Substitutions in a nanobody against the GfsA carrier domain

A binder for this site on the carrier domain of GfsA, a polyketide synthase from Streptomyces halstedii, has to cover a chemically mixed, mostly helical surface. Small alanines and larger hydrophobic residues lie among charged and polar groups, which are costly to strip of water unless they find new partners.

The target sequence is: PDPVETVRQLTAHVLGLTAAADVEMTRSFKDLGFDSLMSVELRDRLCAATGLSLATTLLYDHPSPAETAEFVRARL

The starting nanobody is: QVQLQESGGGLVQPGGSLRLSCAASGFTSDNYIHSWVRQAPGEGREWVSSIIDFLGATYYADSVKGRFTIARDNVKNTLYLLMDSLKSDDTAVYYCARYDYGGYGGVDSWGQGTQVTVSS

Backbone model:
Amino acid sequence: PDPVETVRQLTAHVLGLTAAADVEMTRSFKDLGFDSLMSVELRDRLCAATGLSLATTLLYDHPSPAETAEFVRARL
Amino acid sequence: QVQLQESGGGLVQPGGSLRLSCAASGFTSDNYIHSWVRQAPGEGREWVSSIIDFLGATYYADSVKGRFTIARDNVKNTLYLLMDSLKSDDTAVYYCARYDYGGYGGVDSWGQGTQVTVSS
Repeated sequence: PDPVETVRQLTAHVLGLTAAADVEMTRSFKDLGFDSLMSVELRDRLCAATGLSLATTLLYDHPSPAETAEFVRARL
Repeated sequence: QVQLQESGGGLVQPGGSLRLSCAASGFTSDNYIHSWVRQAPGEGREWVSSIIDFLGATYYADSVKGRFTIARDNVKNTLYLLMDSLKSDDTAVYYCARYDYGGYGGVDSWGQGTQVTVSS
């Protein structure tokens, strides 16, 4: 499966969006409305889905869905 | 409390196939990420595969890609791992787990798992 699409879909799910296409992948998580709890939740879902050991600071280190997706892709 | 129970392990020769099952008791939903994890003697646990319920997306460890298939039957509330082209390195106890992203998080694994032994 495409890791970029996985990040898009999980981001949409954490935001409560019904359409993942509405996720602006290049906008920061902060601008998309993420708080610290949502950031931990997305990281946890990505860990569970991919088996990767991802830092709790993942979304701070890679502050947009596109940047996070590229980081995850590189490790798969 | 949800309980997960693995079954379907056994002794097979290299190149053989097995299907593992994981039955969940109690309440179920489509808000899970389901996983298989294995532990070989003297080693730590190794993530094998996951499936995301609502998306159907699947991920595999490099060591099993192309040989293992994860699948979920939502009607039976059962998770499967179809294992083909088995190698001696696949010998391990296999556990199922799931992450509940609609509630309190964490990966759950129950019971003693199911033993898979690959030897000639």

Residues are numbered sequentially along each chain, not by an antibody scheme, and CDR1 to CDR3 are the nanobody's binding loops. Every structure and change in binding described here is computed, and none has been measured.

The first mutant puts methionine in place of Ile33, a CDR1 residue that rests against target Arg45, Ala48 and Ala49. The result is a large predicted loss. No reliable complex emerges, so contacts cannot explain it, though a compact, branched side chain may fit here better than a long, flexible one.

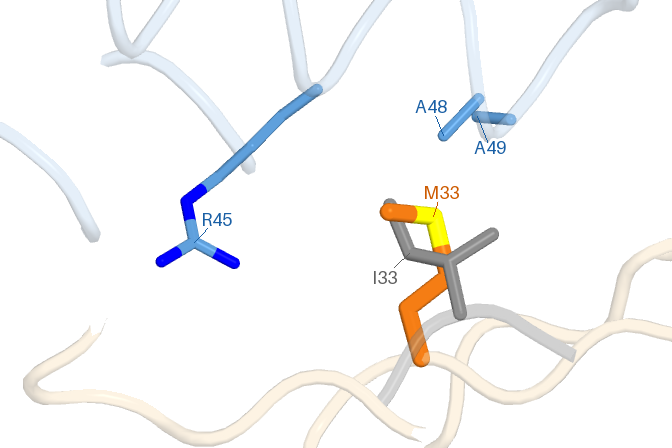
Methionine (orange) in place of Ile33 (gray), with target Arg45, Ala48 and Ala49 (blue). Only one of the repeated predictions is pictured each time, with dashes for its possible hydrogen bonds; only those that persist from model to model count as bonds in the text.

In CDR2, tryptophan in place of Thr58 is paired with arginine in place of Tyr59. Thr58 only grazes target Pro1, while Tyr59 lies against target Pro1, Thr6, Ala49, Thr50 and Leu76 and hydrogen-bonds to Thr6. The pair is predicted to be severely damaging. The nanobody cannot be placed with confidence, and either the added bulk or the new charge could be responsible.

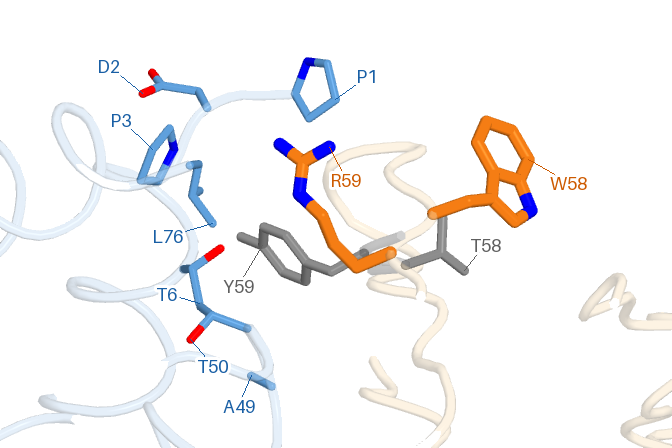
Tryptophan at 58 and arginine at 59, with target Pro1, Thr6, Ala49, Thr50 and Leu76.

Next comes isoleucine in place of Leu55, a CDR2 residue touching target Gln9. This is predicted to boost binding greatly, and the mutant becomes the running best. Ile55 keeps Gln9 and also reaches target Leu10, while binder Phe54 loses its contact with Gln9. Branching nearer the backbone probably suits this stretch of helix.

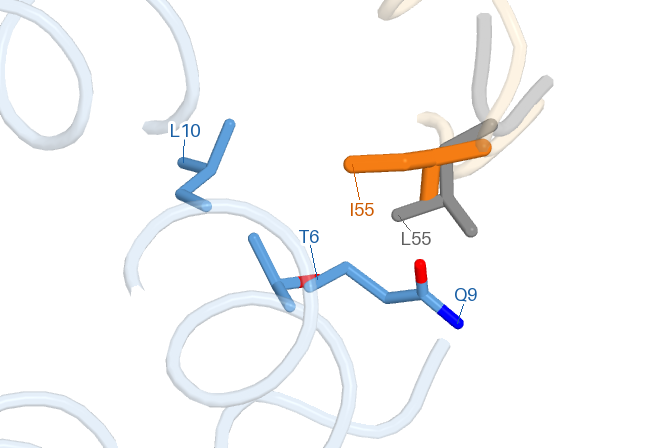
Isoleucine in place of Leu55, with target Thr6, Gln9 and Leu10.

Histidine in place of Asn31 in CDR1 accompanies arginine in place of Tyr99 in CDR3. Asn31 hydrogen-bonds to target His13; Tyr99 hydrogen-bonds to target Glu41 and covers Asp44, Arg45 and Ala48. Together the substitutions are predicted to diminish binding. His31 keeps the bond to His13 and packs against it, while Arg99 trades the tyrosine's contacts for a salt bridge to target Asp44. That may be a poor exchange, although neither substitution is tested alone.

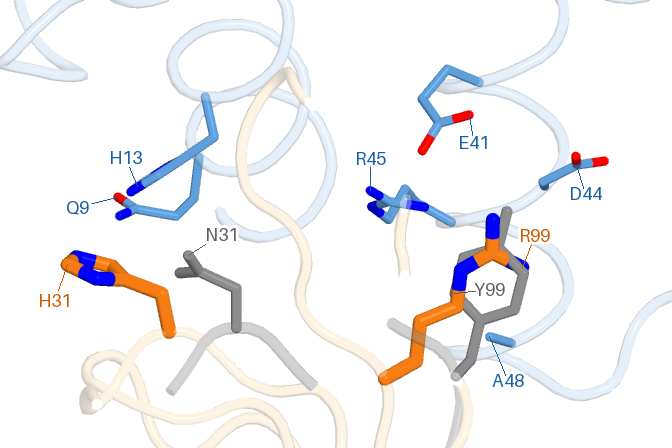
Histidine at 31 and arginine at 99, with target His13, Glu41, Asp44 and Arg45.

Another mutant has leucine in place of Ile33 and threonine in place of Tyr59. Both original residues touch target Ala49, with Ile33 extending to Arg45 and Tyr59 to Thr6 and Leu76. A large predicted loss follows, with no dependable structure. Threonine is probably too short to span the tyrosine's patch, and leucine's different shape may add to the cost.

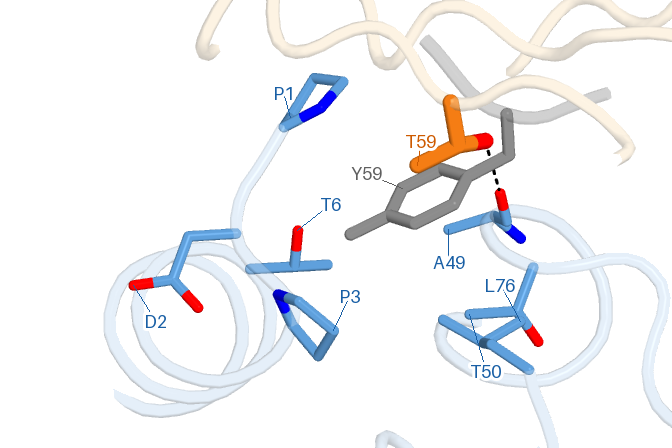
Threonine in place of Tyr59, with target Pro1, Thr6, Ala49, Thr50 and Leu76.

Threonine in place of Ser50 adds a methyl group to a CDR2 residue that hydrogen-bonds to the backbone of target Ala48 and touches Ala49. It is predicted to diminish binding sharply. The binding geometry is uncertain, but a side chain so near the target's backbone may have no room to grow.

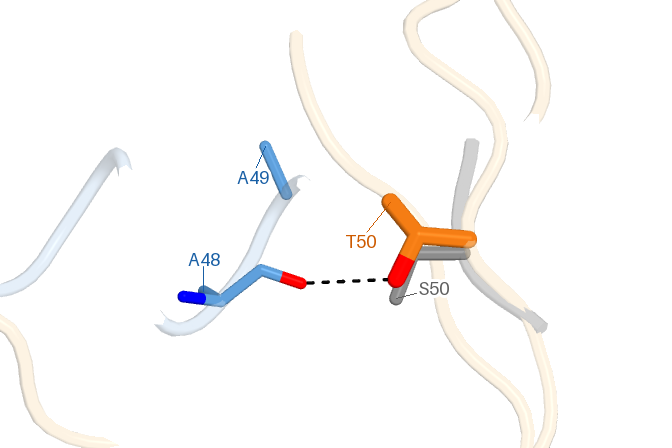
Threonine in place of Ser50, with target Ala48 and Ala49.

Asparagine in place of Ser50 presents a longer polar group to the same target alanines. This too is predicted to be highly damaging, and gives no trustworthy complex. Since both replacements can form hydrogen bonds, serine's small size is the likelier requirement.

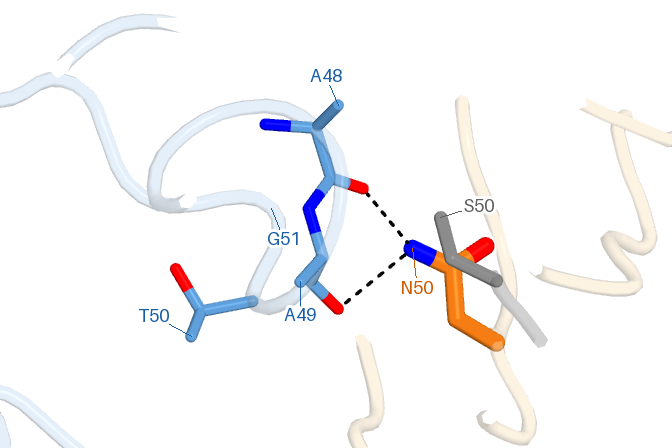
Asparagine in place of Ser50, with target Ala48, Ala49, Thr50 and Gly51.

Isoleucine in place of Thr58 removes a hydroxyl at the interface rim, where the threonine just brushes target Pro1. The outcome is a predicted loss. Ile58 makes the same faint contact, so the contacts offer no explanation; a hydrophobic group left in water is one possibility.

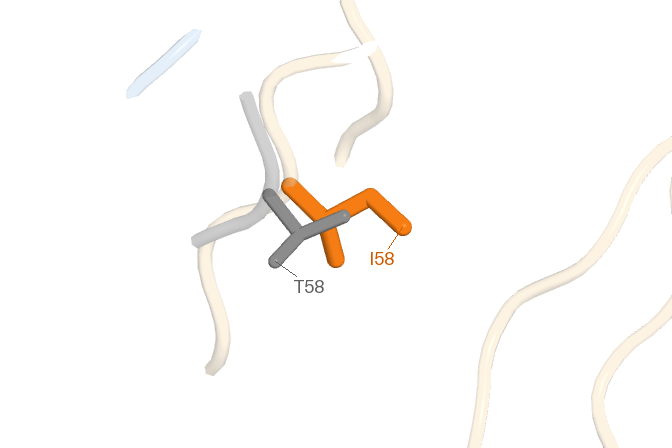
Isoleucine in place of Thr58, with no target residue near enough to draw.

In CDR3, leucine goes in place of Tyr101, which leans on target His13 and Arg45 and hydrogen-bonds to Arg45 through its own backbone. The substitution is predicted to be advantageous and joins Ile55 in the running best. Leu101 keeps both interactions with Arg45 and touches target Leu10 instead of His13, while binder Tyr104 gains contact with target Glu41. A smaller, nonaromatic side chain may let the loop settle more closely.

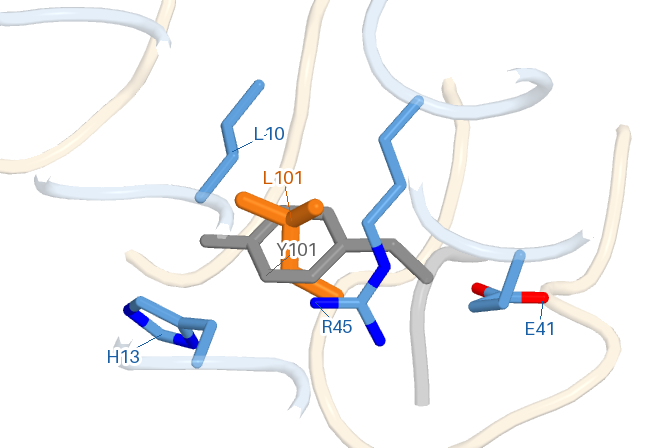
Leucine in place of Tyr101, with target Leu10, His13, Glu41 and Arg45.

Valine in place of Tyr59 removes the ring that spans target Pro1, Thr6, Ala49, Thr50 and Leu76, along with its hydroxyl. The predicted loss is large, and no convincing complex is found. Because this substitution stands alone, it suggests that the tyrosine's reach, its hydrogen bond or both matter.

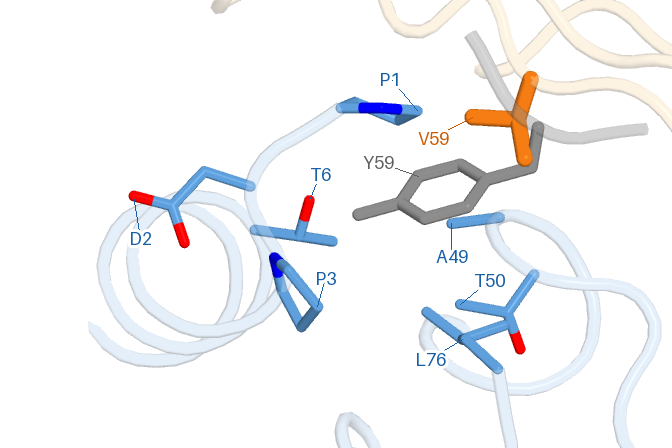
Valine in place of Tyr59, with target Pro1, Thr6, Ala49, Thr50 and Leu76.

Glutamine in place of Ile55 brings an amide to a position that, in the running best, touches target Gln9. It is predicted to diminish binding. Gln55 retains that contact and hydrogen-bonds to target Thr6, and binder Phe54 reaches target Leu10, but binder Gly103 loses its backbone bond to target Arg45. The new contacts apparently do not make up for that bond and isoleucine's shape.

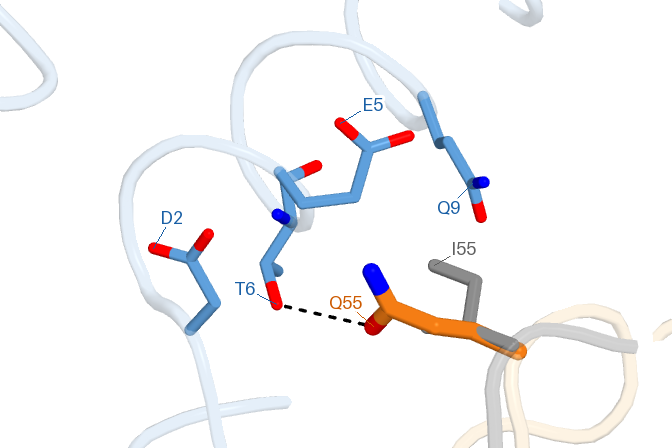
Glutamine in place of Ile55, with target Asp2, Glu5, Thr6 and Gln9.

The next mutant combines glutamine in place of Thr58 with phenylalanine in place of Tyr104. Thr58 scarcely meets target Pro1; Tyr104, in CDR3, hydrogen-bonds to the backbone of target Val14 and rests on Met38 and Glu41. The pair brings a predicted gain, and both are carried forward. Gln58 stays peripheral, while Phe104 gives up the hydrogen bond and contacts target Leu37 as well as Met38 and Glu41. Better hydrophobic packing is a plausible reason, but the two contributions cannot be separated.

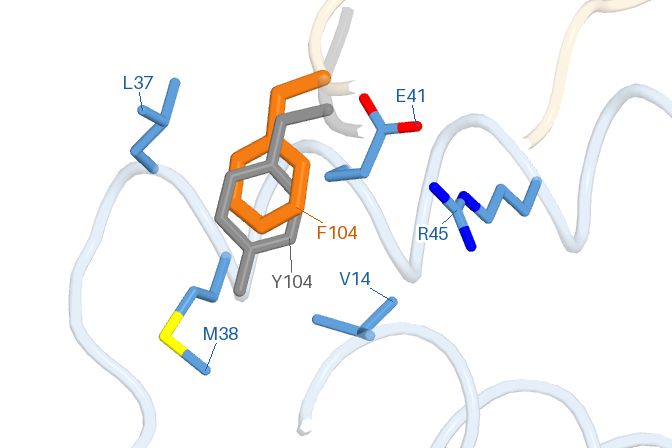
Phenylalanine in place of Tyr104, with target Val14, Leu37, Met38 and Glu41.

Phenylalanine in place of Leu101 alters a residue that holds target Arg45 by packing and a backbone hydrogen bond. This is predicted to be very damaging. The ring touches target Leu10, His13 and Arg45, yet the backbone bond disappears, as does another between binder Gly105 and target Glu41. As with tyrosine, a ring here may keep CDR3 from seating well.

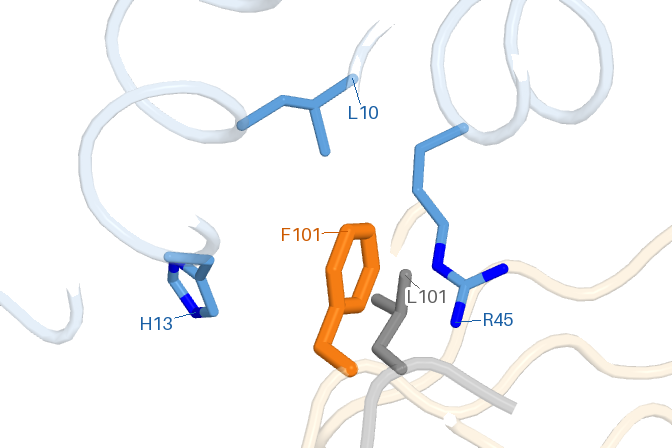
Phenylalanine in place of Leu101, with target Leu10, His13 and Arg45.

Phenylalanine in place of Leu101 returns alongside lysine in place of Gly105, both in CDR3. The original residues bond through their backbones to target Arg45 and Glu41, respectively. Against the running best, this is a large predicted loss. Phe101 only skims target Glu41 and Asp44, and Lys105 finds no lasting partner. The loop seems to be displaced, though the lysine's share is unclear.

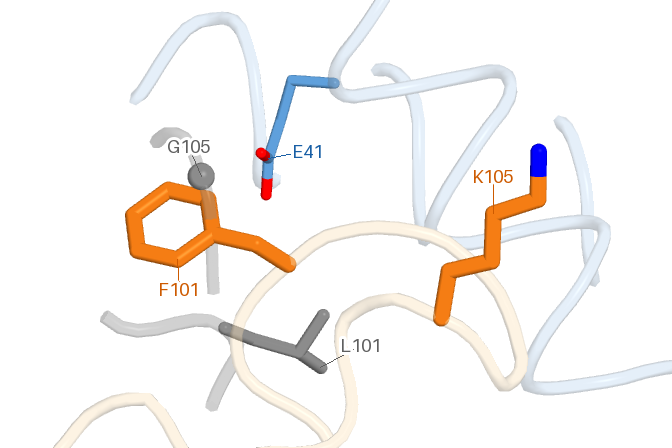
Phenylalanine at 101 and lysine at 105, with target Glu41 and the old binder laid onto the new pose.

Valine in place of Ile52 comes with methionine in place of Tyr59. Ile52, in CDR2, sits on target Ala49, part of the broader patch under Tyr59. The combination is predicted to diminish binding severely and leaves the nanobody's placement unresolved. Methionine may be another poor stand-in for tyrosine, but shortening Ile52 could also contribute.

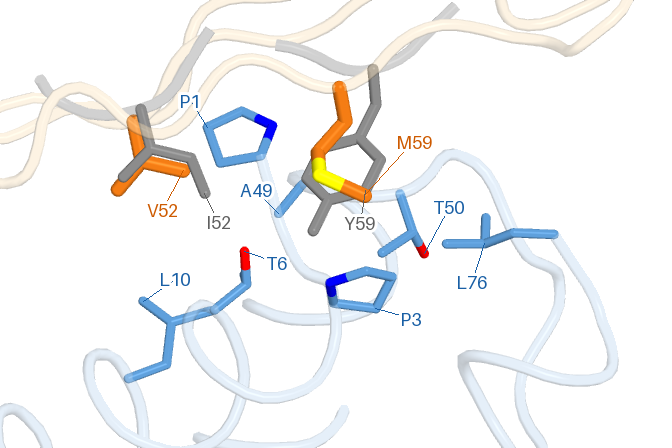
Valine at 52 and methionine at 59, with target Thr6, Leu10, Ala49, Thr50 and Leu76.

Histidine in place of Phe54 in CDR2 is joined by lysine in place of Gly106 in CDR3. Phe54 lies against target His13, and Gly106 is in marginal contact with target Glu41. A large loss is predicted. The nanobody adopts a different pose in which neither new residue keeps steady contact. A more polar ring or the loss of glycine's flexibility might cause the shift.

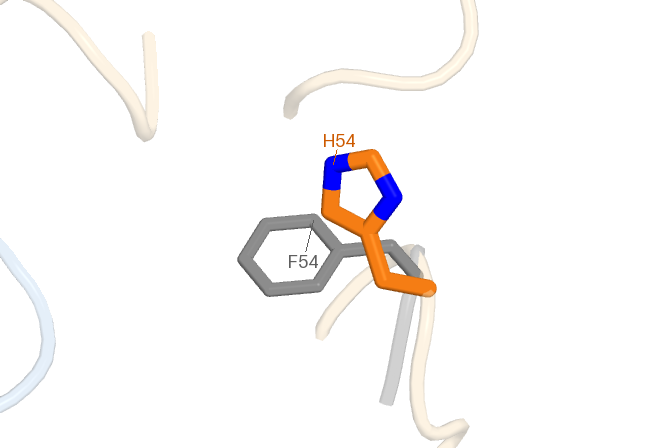
Histidine in place of Phe54, with the old binder laid onto the new pose and no target residue near enough to draw.

The best design overall carries Ile55, Gln58, Leu101 and Phe104, and shows a large predicted gain over the start.

Its sequence is: QVQLQESGGGLVQPGGSLRLSCAASGFTSDNYIHSWVRQAPGEGREWVSSIIDFIGAQYYADSVKGRFTIARDNVKNTLYLLMDSLKSDDTAVYYCARYDLGGFGGVDSWGQGTQVTVSS

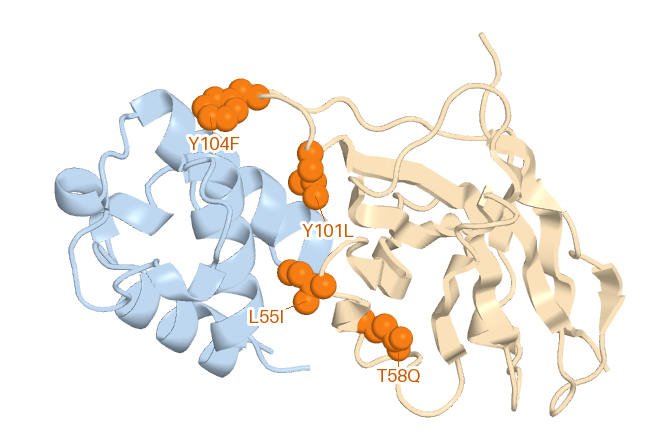
The final complex, with the target pale blue, the binder pale orange and side chains that differ from the start as orange spheres.

The predictions favor a close fit around target Ala48 to Gly51, supplied by binder Ile33, framework Trp47, a small Ser50, Ile52 and the broad, hydrogen-bonding Tyr59. They prefer isoleucine at binder position 55, against target Gln9, with binder Asn31 and Phe54 retained at target His13. In CDR3 they favor Tyr99 and an aliphatic Leu101, with the backbones of Leu101, Gly103 and Gly105 bonding to target Arg45 and Glu41. Binder Phe104, over target Leu37 and Met38, is favored in combination with a polar Gln58.

On the binder, the predictions argue against enlarging Ser50, replacing Tyr59, and putting methionine at 33, isoleucine at 58 or a ring at 101. Lysines in place of the glycines at 105 and 106 also look unpromising, though they appear only in paired substitutions.